Antibody Fv designs against a halobacterial metallophosphoesterase

The target is a metallophosphoesterase from Halobacteria: MTRYLISDLHLEHANIIDYCDRPFTDVEEMNEALVDNWNQTVDEDDEVIFVGDLALTRGEDQVCEWIARLNGRLVFIRGNHDSLRDGIDGLGAHEWYVLSHGDWRFLCTHWPEKVPQDWDGWVVHGHHHDNHPDQFPFIDPENQRVNVSVELLEYTPLNIDLLTNYIDLDKRFADVNDARQAWEDHKK

The starting Fv, numbered sequentially along each chain: VH: EVQLVESGAEVKKPGSSVKVSCMASGGSINDYPFSWVRQAPGQGLEWMGGIVLEFGITNYAQKFQGRVTITADASTSTVYMELSSLRSEDTAVYYCAREPDDGGPTRTKFVLDVWGQGTTVTVSS VL: QSALTQPASLSGSPGQSITISCSGSSSDAELLDYVSWYQQHPGKAPKLIIYDVSKRPSGVSDRLSGSKSGTTASLTISGLQAEDEADYYCSSRAGRKHLVFGGGTKLTVL

Modelled complex:
């Protein structure tokens, strides 16, 4: 069982392609690529902490249809476009979630601006995509923030063990490519 | 029905700045892209720029880059356009306009379906 | 800057049909994918009359129709009436993030 982190797929949201310069021709291509990337990475027994904004839909039925196409078990954190209610088939929508992984603890929430004042640790968030790279990079160790918006993750769920390796480098990274390169260089 | 109400007419000196407001009724301004379009006397429509507040995106036509700033205040449902270093050529009617609801599988068509009444800005010495 | 070219003026008689052209650069295939048309009467804000090349918003007369062929979009007004006397603008996106208007066409009904 492996744990993954990802947010802001924005399935069915054609305009996100233009807003975030996503490398897809149209919404159908984007949807299938995101589903394929997820399913090639996440096995049925794995867990994904999803940090909000799965699909731009008008109802829970459409969200549940998309979830049914995705491998693994979801811990679903509510974003600004999600229509899920608590208690649907045991798939609760969390406003926030404290993730424990080994000695690591992360507060997972869609909006980094809504972190409680008494939380004094790492935060995993979404919402900002790649739109504000100076303020919301992939990894910001000075502020203990991780941005898991798909634009920063090569549109692929991020293995939490890789994330903790990257955090241990104690460096700021703009995206997963930069972190991976630094990690490979560090291993030597 | 959604309405866009712009601020009143302005008379400005060359070299100064103007800030025009556009208040939207009906719904959150976060749900819609907004544009500013100007029209000099006897001239055509000229797109200046736009804002998608939810994603923190502003885009400006190259001609206005560096002189125009578009901002918004969701708490008052108001979009603003500020144009600096004014010249006599900036004398125009300034319109705010809204695109349709941003959502779903169809790309934004860059369609301005609701328009403000226009704000006349006169730049004279 | 206008990447969309319109005739500066056209005229027609009541009852006739007229077509206003909007031509894009041949090097920008996306420029005309989502053409819209606006009608502007003197002293008024523009009004959307055609979107998606050929679709009419609610309340717009079926005398107005839009079409596209190659790098040219067209607005056709059939059965010209005095109220059709106005300025007409086409628009489309330029690249992913910019909107552009044509230079406008003054339509006179004689």

All structures here were predicted, and every binding outcome was computed from their interfaces rather than measured.

Design 1 carried heavy F55→Q/D102→Y/R107→I. Heavy F55 had nestled among target H10, H13, I16, Y19 and H129, heavy D102 had hydrogen-bonded to target Y19, and heavy R107 had formed a salt bridge with target D18. In the prediction, the substitutions seemed to hurt binding badly. No reliable pose emerged, perhaps because a ring and both charges went at once.

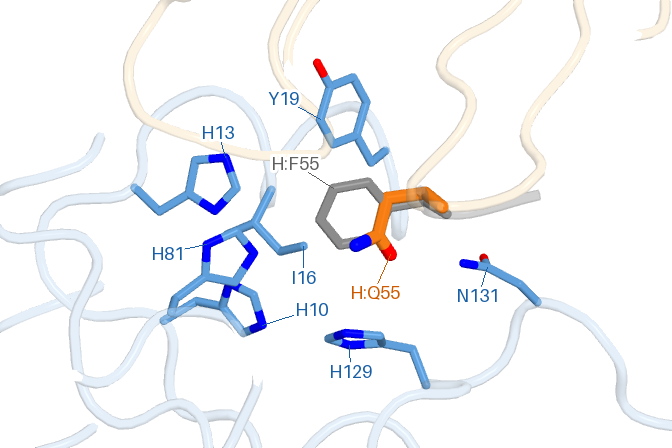
Heavy F55→Q overlaid on the earlier pose near target H13, I16 and Y19, with the old side chain gray, the new one orange and target residues blue. These views use one predicted model apiece and draw its polar contacts as dashes; the text goes by what most predictions agree on, which may be fewer bonds.

Design 2 tried heavy F55→R/I57→R/D102→L, at positions that had all leaned on target Y19. Against the running best, this sharply lowered predicted affinity. The model could not place the Fv convincingly; arginines were probably poor replacements for hydrophobic side chains around that tyrosine.

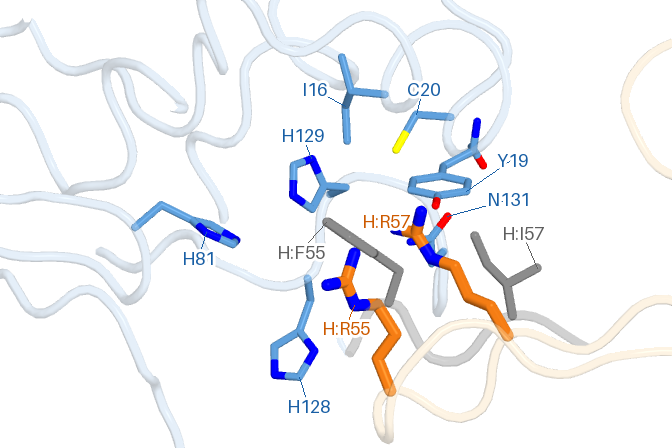
Heavy F55→R/I57→R overlaid on the earlier pose near target I16, Y19 and H129.

Design 3 combined heavy F55→D/light R96→Y. The phenylalanine had sat among the target's histidines, while the arginine had paired with target D18 and D21. The variant's computed affinity was far lower than that of the running best. Its pose was uncertain, but burying a carboxylate and removing a positive charge beside an acidic patch could both have been costly.

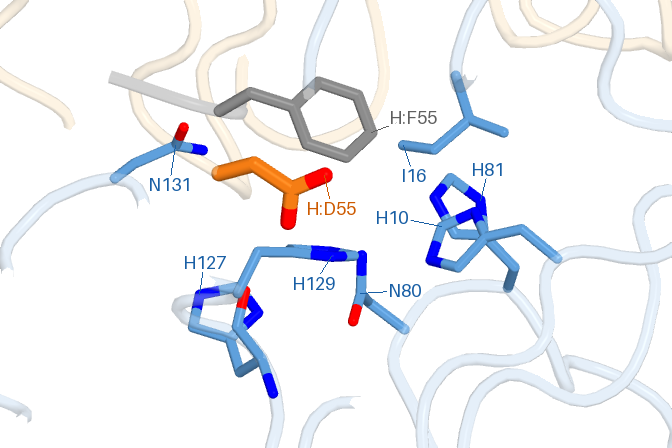
Heavy F55→D near target H10, I16 and H129.

Design 4 made heavy D102→E/T108→S, whose original side chains had hydrogen-bonded to target Y19 and N15, respectively. Predicted binding held about steady, and neither substitution was kept. The longer heavy E102 reached target H13 and N15 as well as Y19, but heavy S108 only grazed target N15. Heavy G104 also lost its backbone bond to target A14, and heavy R107 its salt bridge, so gains and losses may have cancelled.

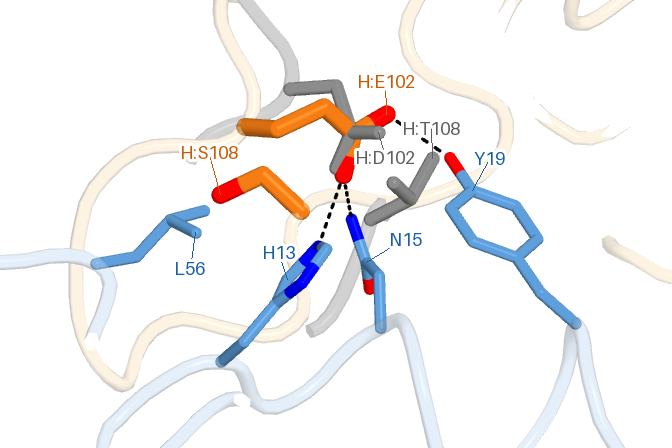
Heavy D102→E/T108→S near target H13, N15 and Y19.

Design 5 introduced heavy P105→F/R107→E. The proline had only brushed target E12, A14 and V27; the arginine had engaged target A14, D18 and the T25 backbone. The modelled interaction with the target suffered. With no dependable pose, I would suspect the new negative charge near target D18, though the phenylalanine was not tested separately.

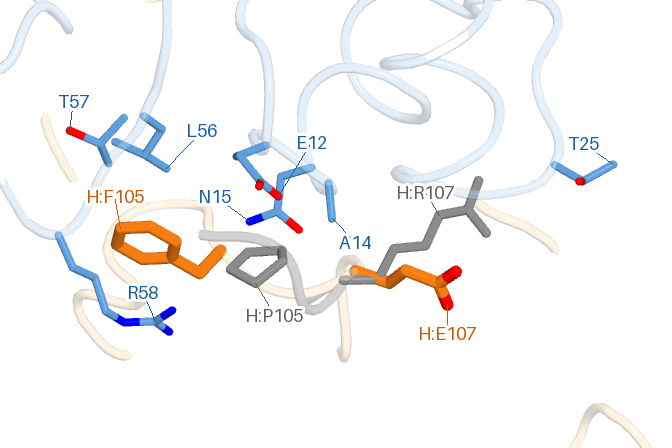
Heavy P105→F/R107→E near target A14, T25 and L56.

Design 6 carried heavy F55→R/G104→I/R107→Y. Heavy G104 had made a backbone-to-backbone hydrogen bond with target A14, and the other residues had held the target's histidine cluster and D18. The combination seemed very damaging to predicted binding. No trustworthy pose resulted; besides the altered charges, a branched side chain may have crowded the glycine's close approach.

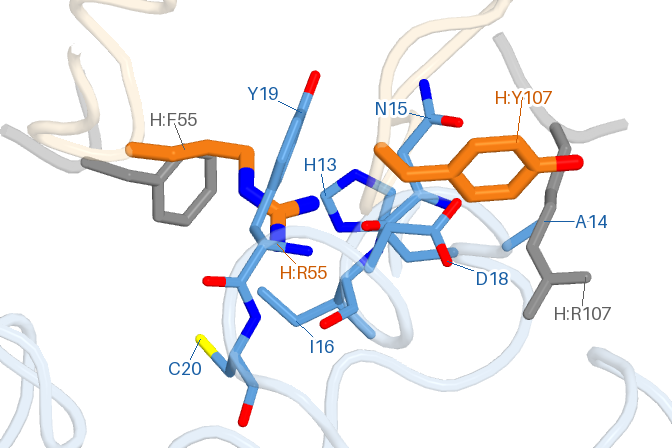
Heavy F55→R/R107→Y overlaid on the earlier pose near target I16, D18 and Y19.

Design 7 tested heavy E54→N/I57→V/D102→K. Heavy E54 had hydrogen-bonded to target H81, and the others had contacted target Y19. With the running best as baseline, the substitutions lowered predicted affinity. The pose was unresolved, but losing carboxylates near a histidine-rich surface was a plausible cause.

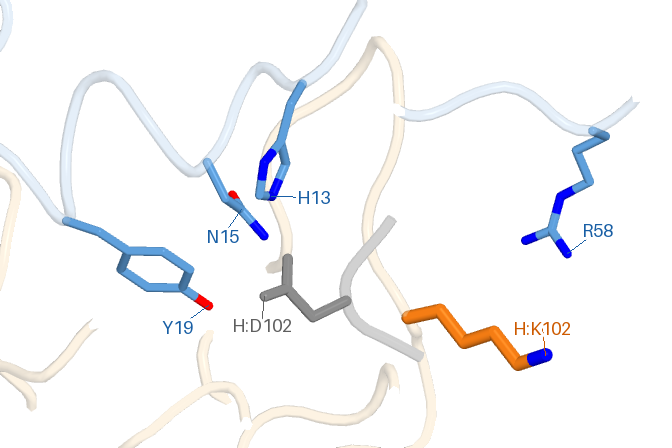
Heavy D102→K near target H13, Y19 and R58.

Design 8 brought together heavy E54→T/R107→L/light R96→K. The glutamate had bonded to target H81, and both arginines had paired with target D18. Expected affinity was much lower than for the running best, with no secure pose. Lysine preserved the light-chain charge, but that evidently could not offset whatever the set had cost.

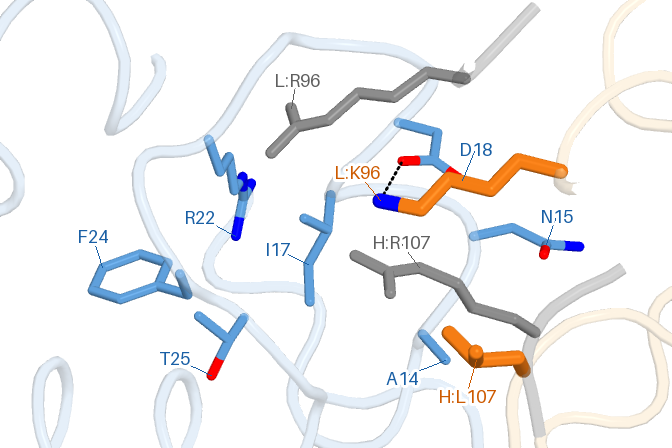
Heavy R107→L/light R96→K near target I17, D18 and T25.

Design 9 made heavy G104→L/R107→A/light R96→H. The original residues had gripped the target's short helix from A14 to D18. For this variant, computed binding was lower. The Fv had no well-defined placement, and both lost salt-bridge partners and added bulk at the glycine were possible reasons.

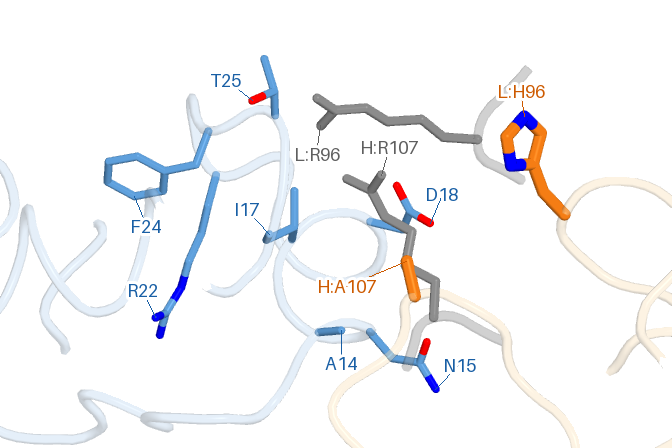
Heavy R107→A/light R96→H near target A14, I17 and D18.

Design 10 paired heavy F55→R/G56→E. The phenylalanine had been surrounded by target histidines, I16 and Y19, whereas the glycine had just skimmed target H132. The predicted interaction suffered greatly, again without a credible pose. Every design with arginine at heavy 55 had fared this way, so the glutamate was not necessarily responsible.

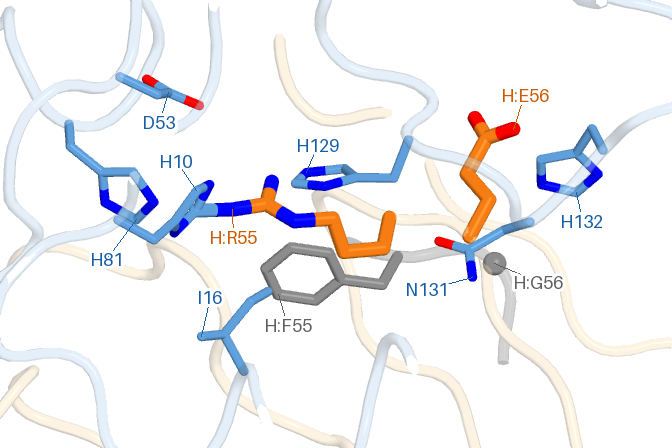
Heavy F55→R/G56→E near target H10, H129 and H132.

Design 11 carried heavy E54→D/G56→D/P105→Y. The glutamate had bonded to target H81, while the glycine and proline had made only glancing contacts. The substitutions seemed to help predicted binding greatly, and this became the running best. Heavy D54 hydrogen-bonded to target N80 and H81, heavy D56 bonded to target H128 and H132, and heavy Y105 lay against target L56 and R58. Heavy D102 lost its bond to target Y19, and heavy T108 shifted its bonding from target N15 to D18. Short carboxylates probably suited the histidines, and the ring added contact surface, but their shares of the gain could not be separated.

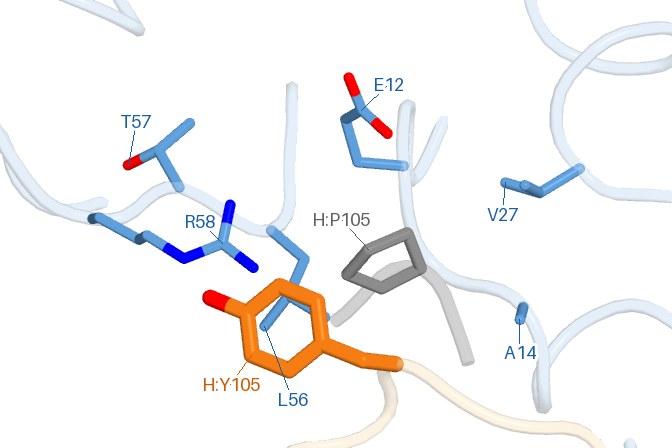
Heavy P105→Y near target L56, T57 and R58.

Design 12 added heavy D101→Y/R107→P to that background. The aspartate had made no lasting target contact; the arginine had held target A14, I17, D18 and the T25 backbone. Relative to the running best, this lowered modelled affinity. Heavy Y101 found no steady partner either, and heavy P107 merely skirted the helix. Losing the arginine's interactions was the likelier cause, although either substitution could have reshaped CDR-H3.

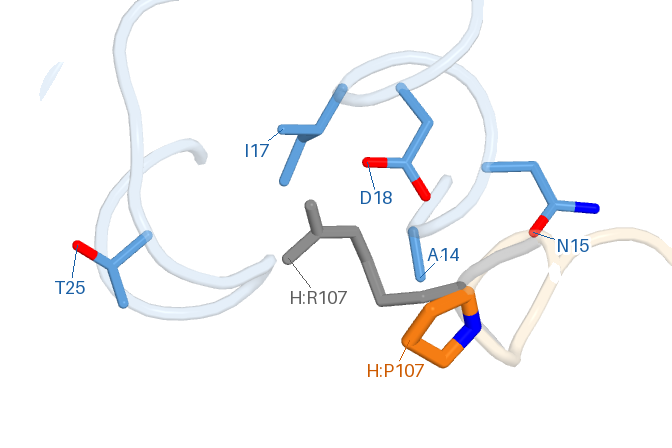
Heavy R107→P near target A14, D18 and T25.

Design 13 tried heavy F55→L/T108→H. In the running best, the phenylalanine had contacted target H10, H13, I16, Y19 and H81, and the threonine had bonded to target D18. Predicted affinity was higher, and both substitutions were carried forward. Heavy L55 retained target H13, Y19 and H81, suggesting that this site needed hydrophobicity more than a ring. Heavy H108 kept a backbone bond to target D18 and now both rested against and hydrogen-bonded to target Y19. That may have outweighed the loss of light R96's bonds to target I17 and D18.

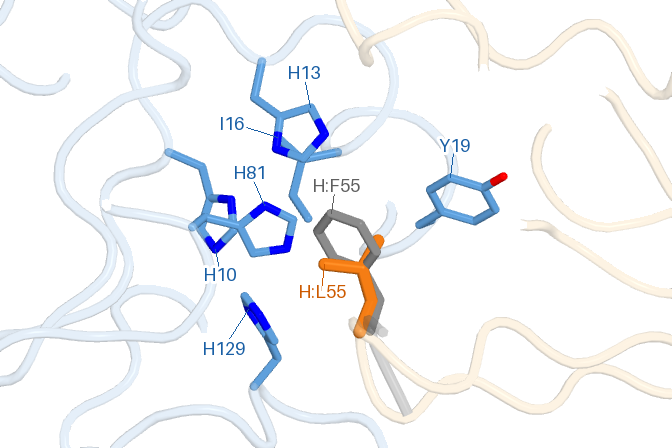
Heavy F55→L near target H13, Y19 and H81.

Design 14 made heavy G103→Y/G104→E. The first glycine had lightly touched target L56, and the second had bonded to the target A14 backbone. For this pair, computed binding was lower. Heavy Y103 settled against target L56, T57 and R58, but heavy E104 had no stable contact. Heavy Y105 lost target L56, and heavy T106 lost its backbone bond to target N15. The new ring may have competed with the existing one while the loop slipped off the helix.

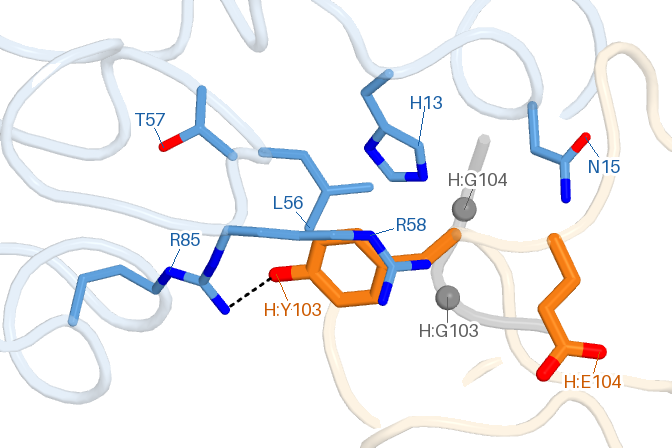
Heavy G103→Y/G104→E near target N15, L56 and R58.

Design 15 tested heavy D54→H/D56→Y/R107→I. The aspartates had bonded to target N80, H81, H128 and H132, and the arginine had paired with target D18. The predicted interaction suffered severely. Heavy H54 still bonded to target H81, but heavy Y56 traded side-chain hydrogen bonds for packing against target H127 and H128, and heavy I107 hardly reached the helix. Packing apparently could not replace the charged groups, even though light R96 regained its salt bridge to target D18.

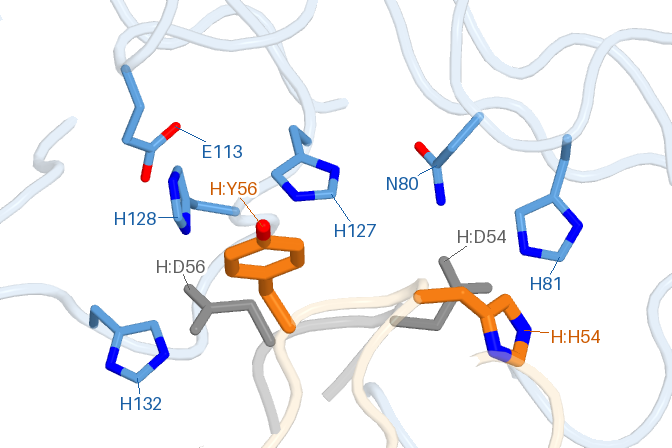
Heavy D54→H/D56→Y near target N80, H81, H128 and H132.

Design 16 carried heavy P33→A/K109→W. The proline had been in marginal contact with target Y19, and the lysine had had no consistent partner. The pair seemed to hurt predicted binding heavily, leaving no reliable pose. Direct contacts did not explain this; disturbed loop conformations were one possibility.

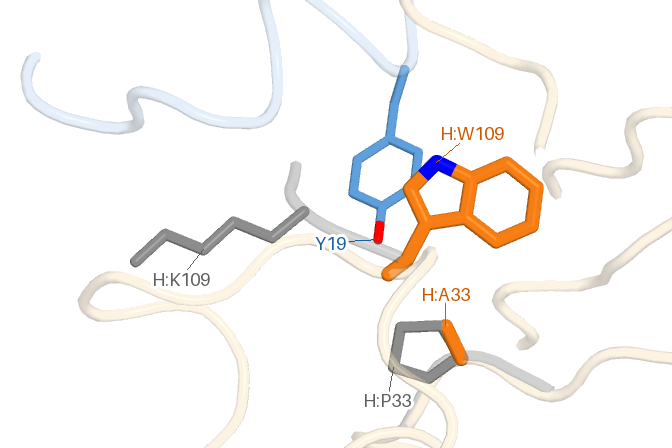
Heavy P33→A/K109→W overlaid on the earlier pose near target Y19.

The best overall was design 13, which differed from the start by heavy E54→D/F55→L/G56→D/P105→Y/T108→H. It was predicted to bind far better than the starting Fv, with a moderately confident interface.

Its sequence: VH: EVQLVESGAEVKKPGSSVKVSCMASGGSINDYPFSWVRQAPGQGLEWMGGIVLDLDITNYAQKFQGRVTITADASTSTVYMELSSLRSEDTAVYYCAREPDDGGYTRHKFVLDVWGQGTTVTVSS VL: QSALTQPASLSGSPGQSITISCSGSSSDAELLDYVSWYQQHPGKAPKLIIYDVSKRPSGVSDRLSGSKSGTTASLTISGLQAEDEADYYCSSRAGRKHLVFGGGTKLTVL

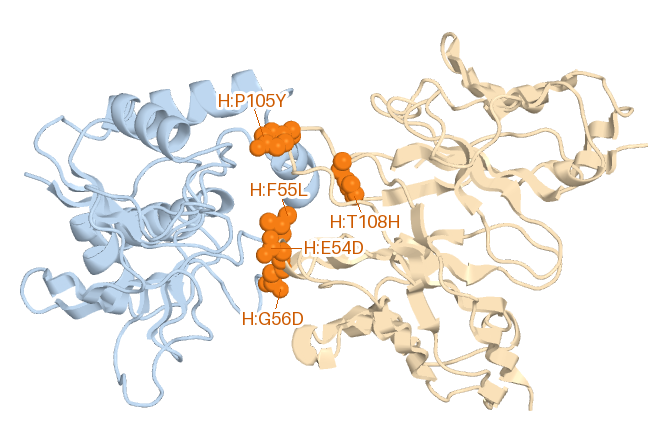
The final complex, with the target pale blue, the Fv pale orange and the side chains that differ from the start as orange spheres.

Because substitutions always came in groups, the preferences at single positions remain inferences. In CDR-H2, the predictions favored aspartates at heavy 54 and 56 facing the target's histidines, a hydrophobic residue between them, and heavy V52 and I57 against target Y19. In CDR-H3, they favored glycine at heavy 104 for backbone pairing, tyrosine at heavy 105 against target L56 and R58, arginine at heavy 107 for target D18, and histidine at heavy 108 for target Y19. Light R93, R96 and K97 supplied positive charge around target D18 and D21. The predictions argued against polar or charged residues at heavy 55, larger side chains at heavy 104, replacing heavy R107 or light R96, and assuming that residues with little target contact were free to change.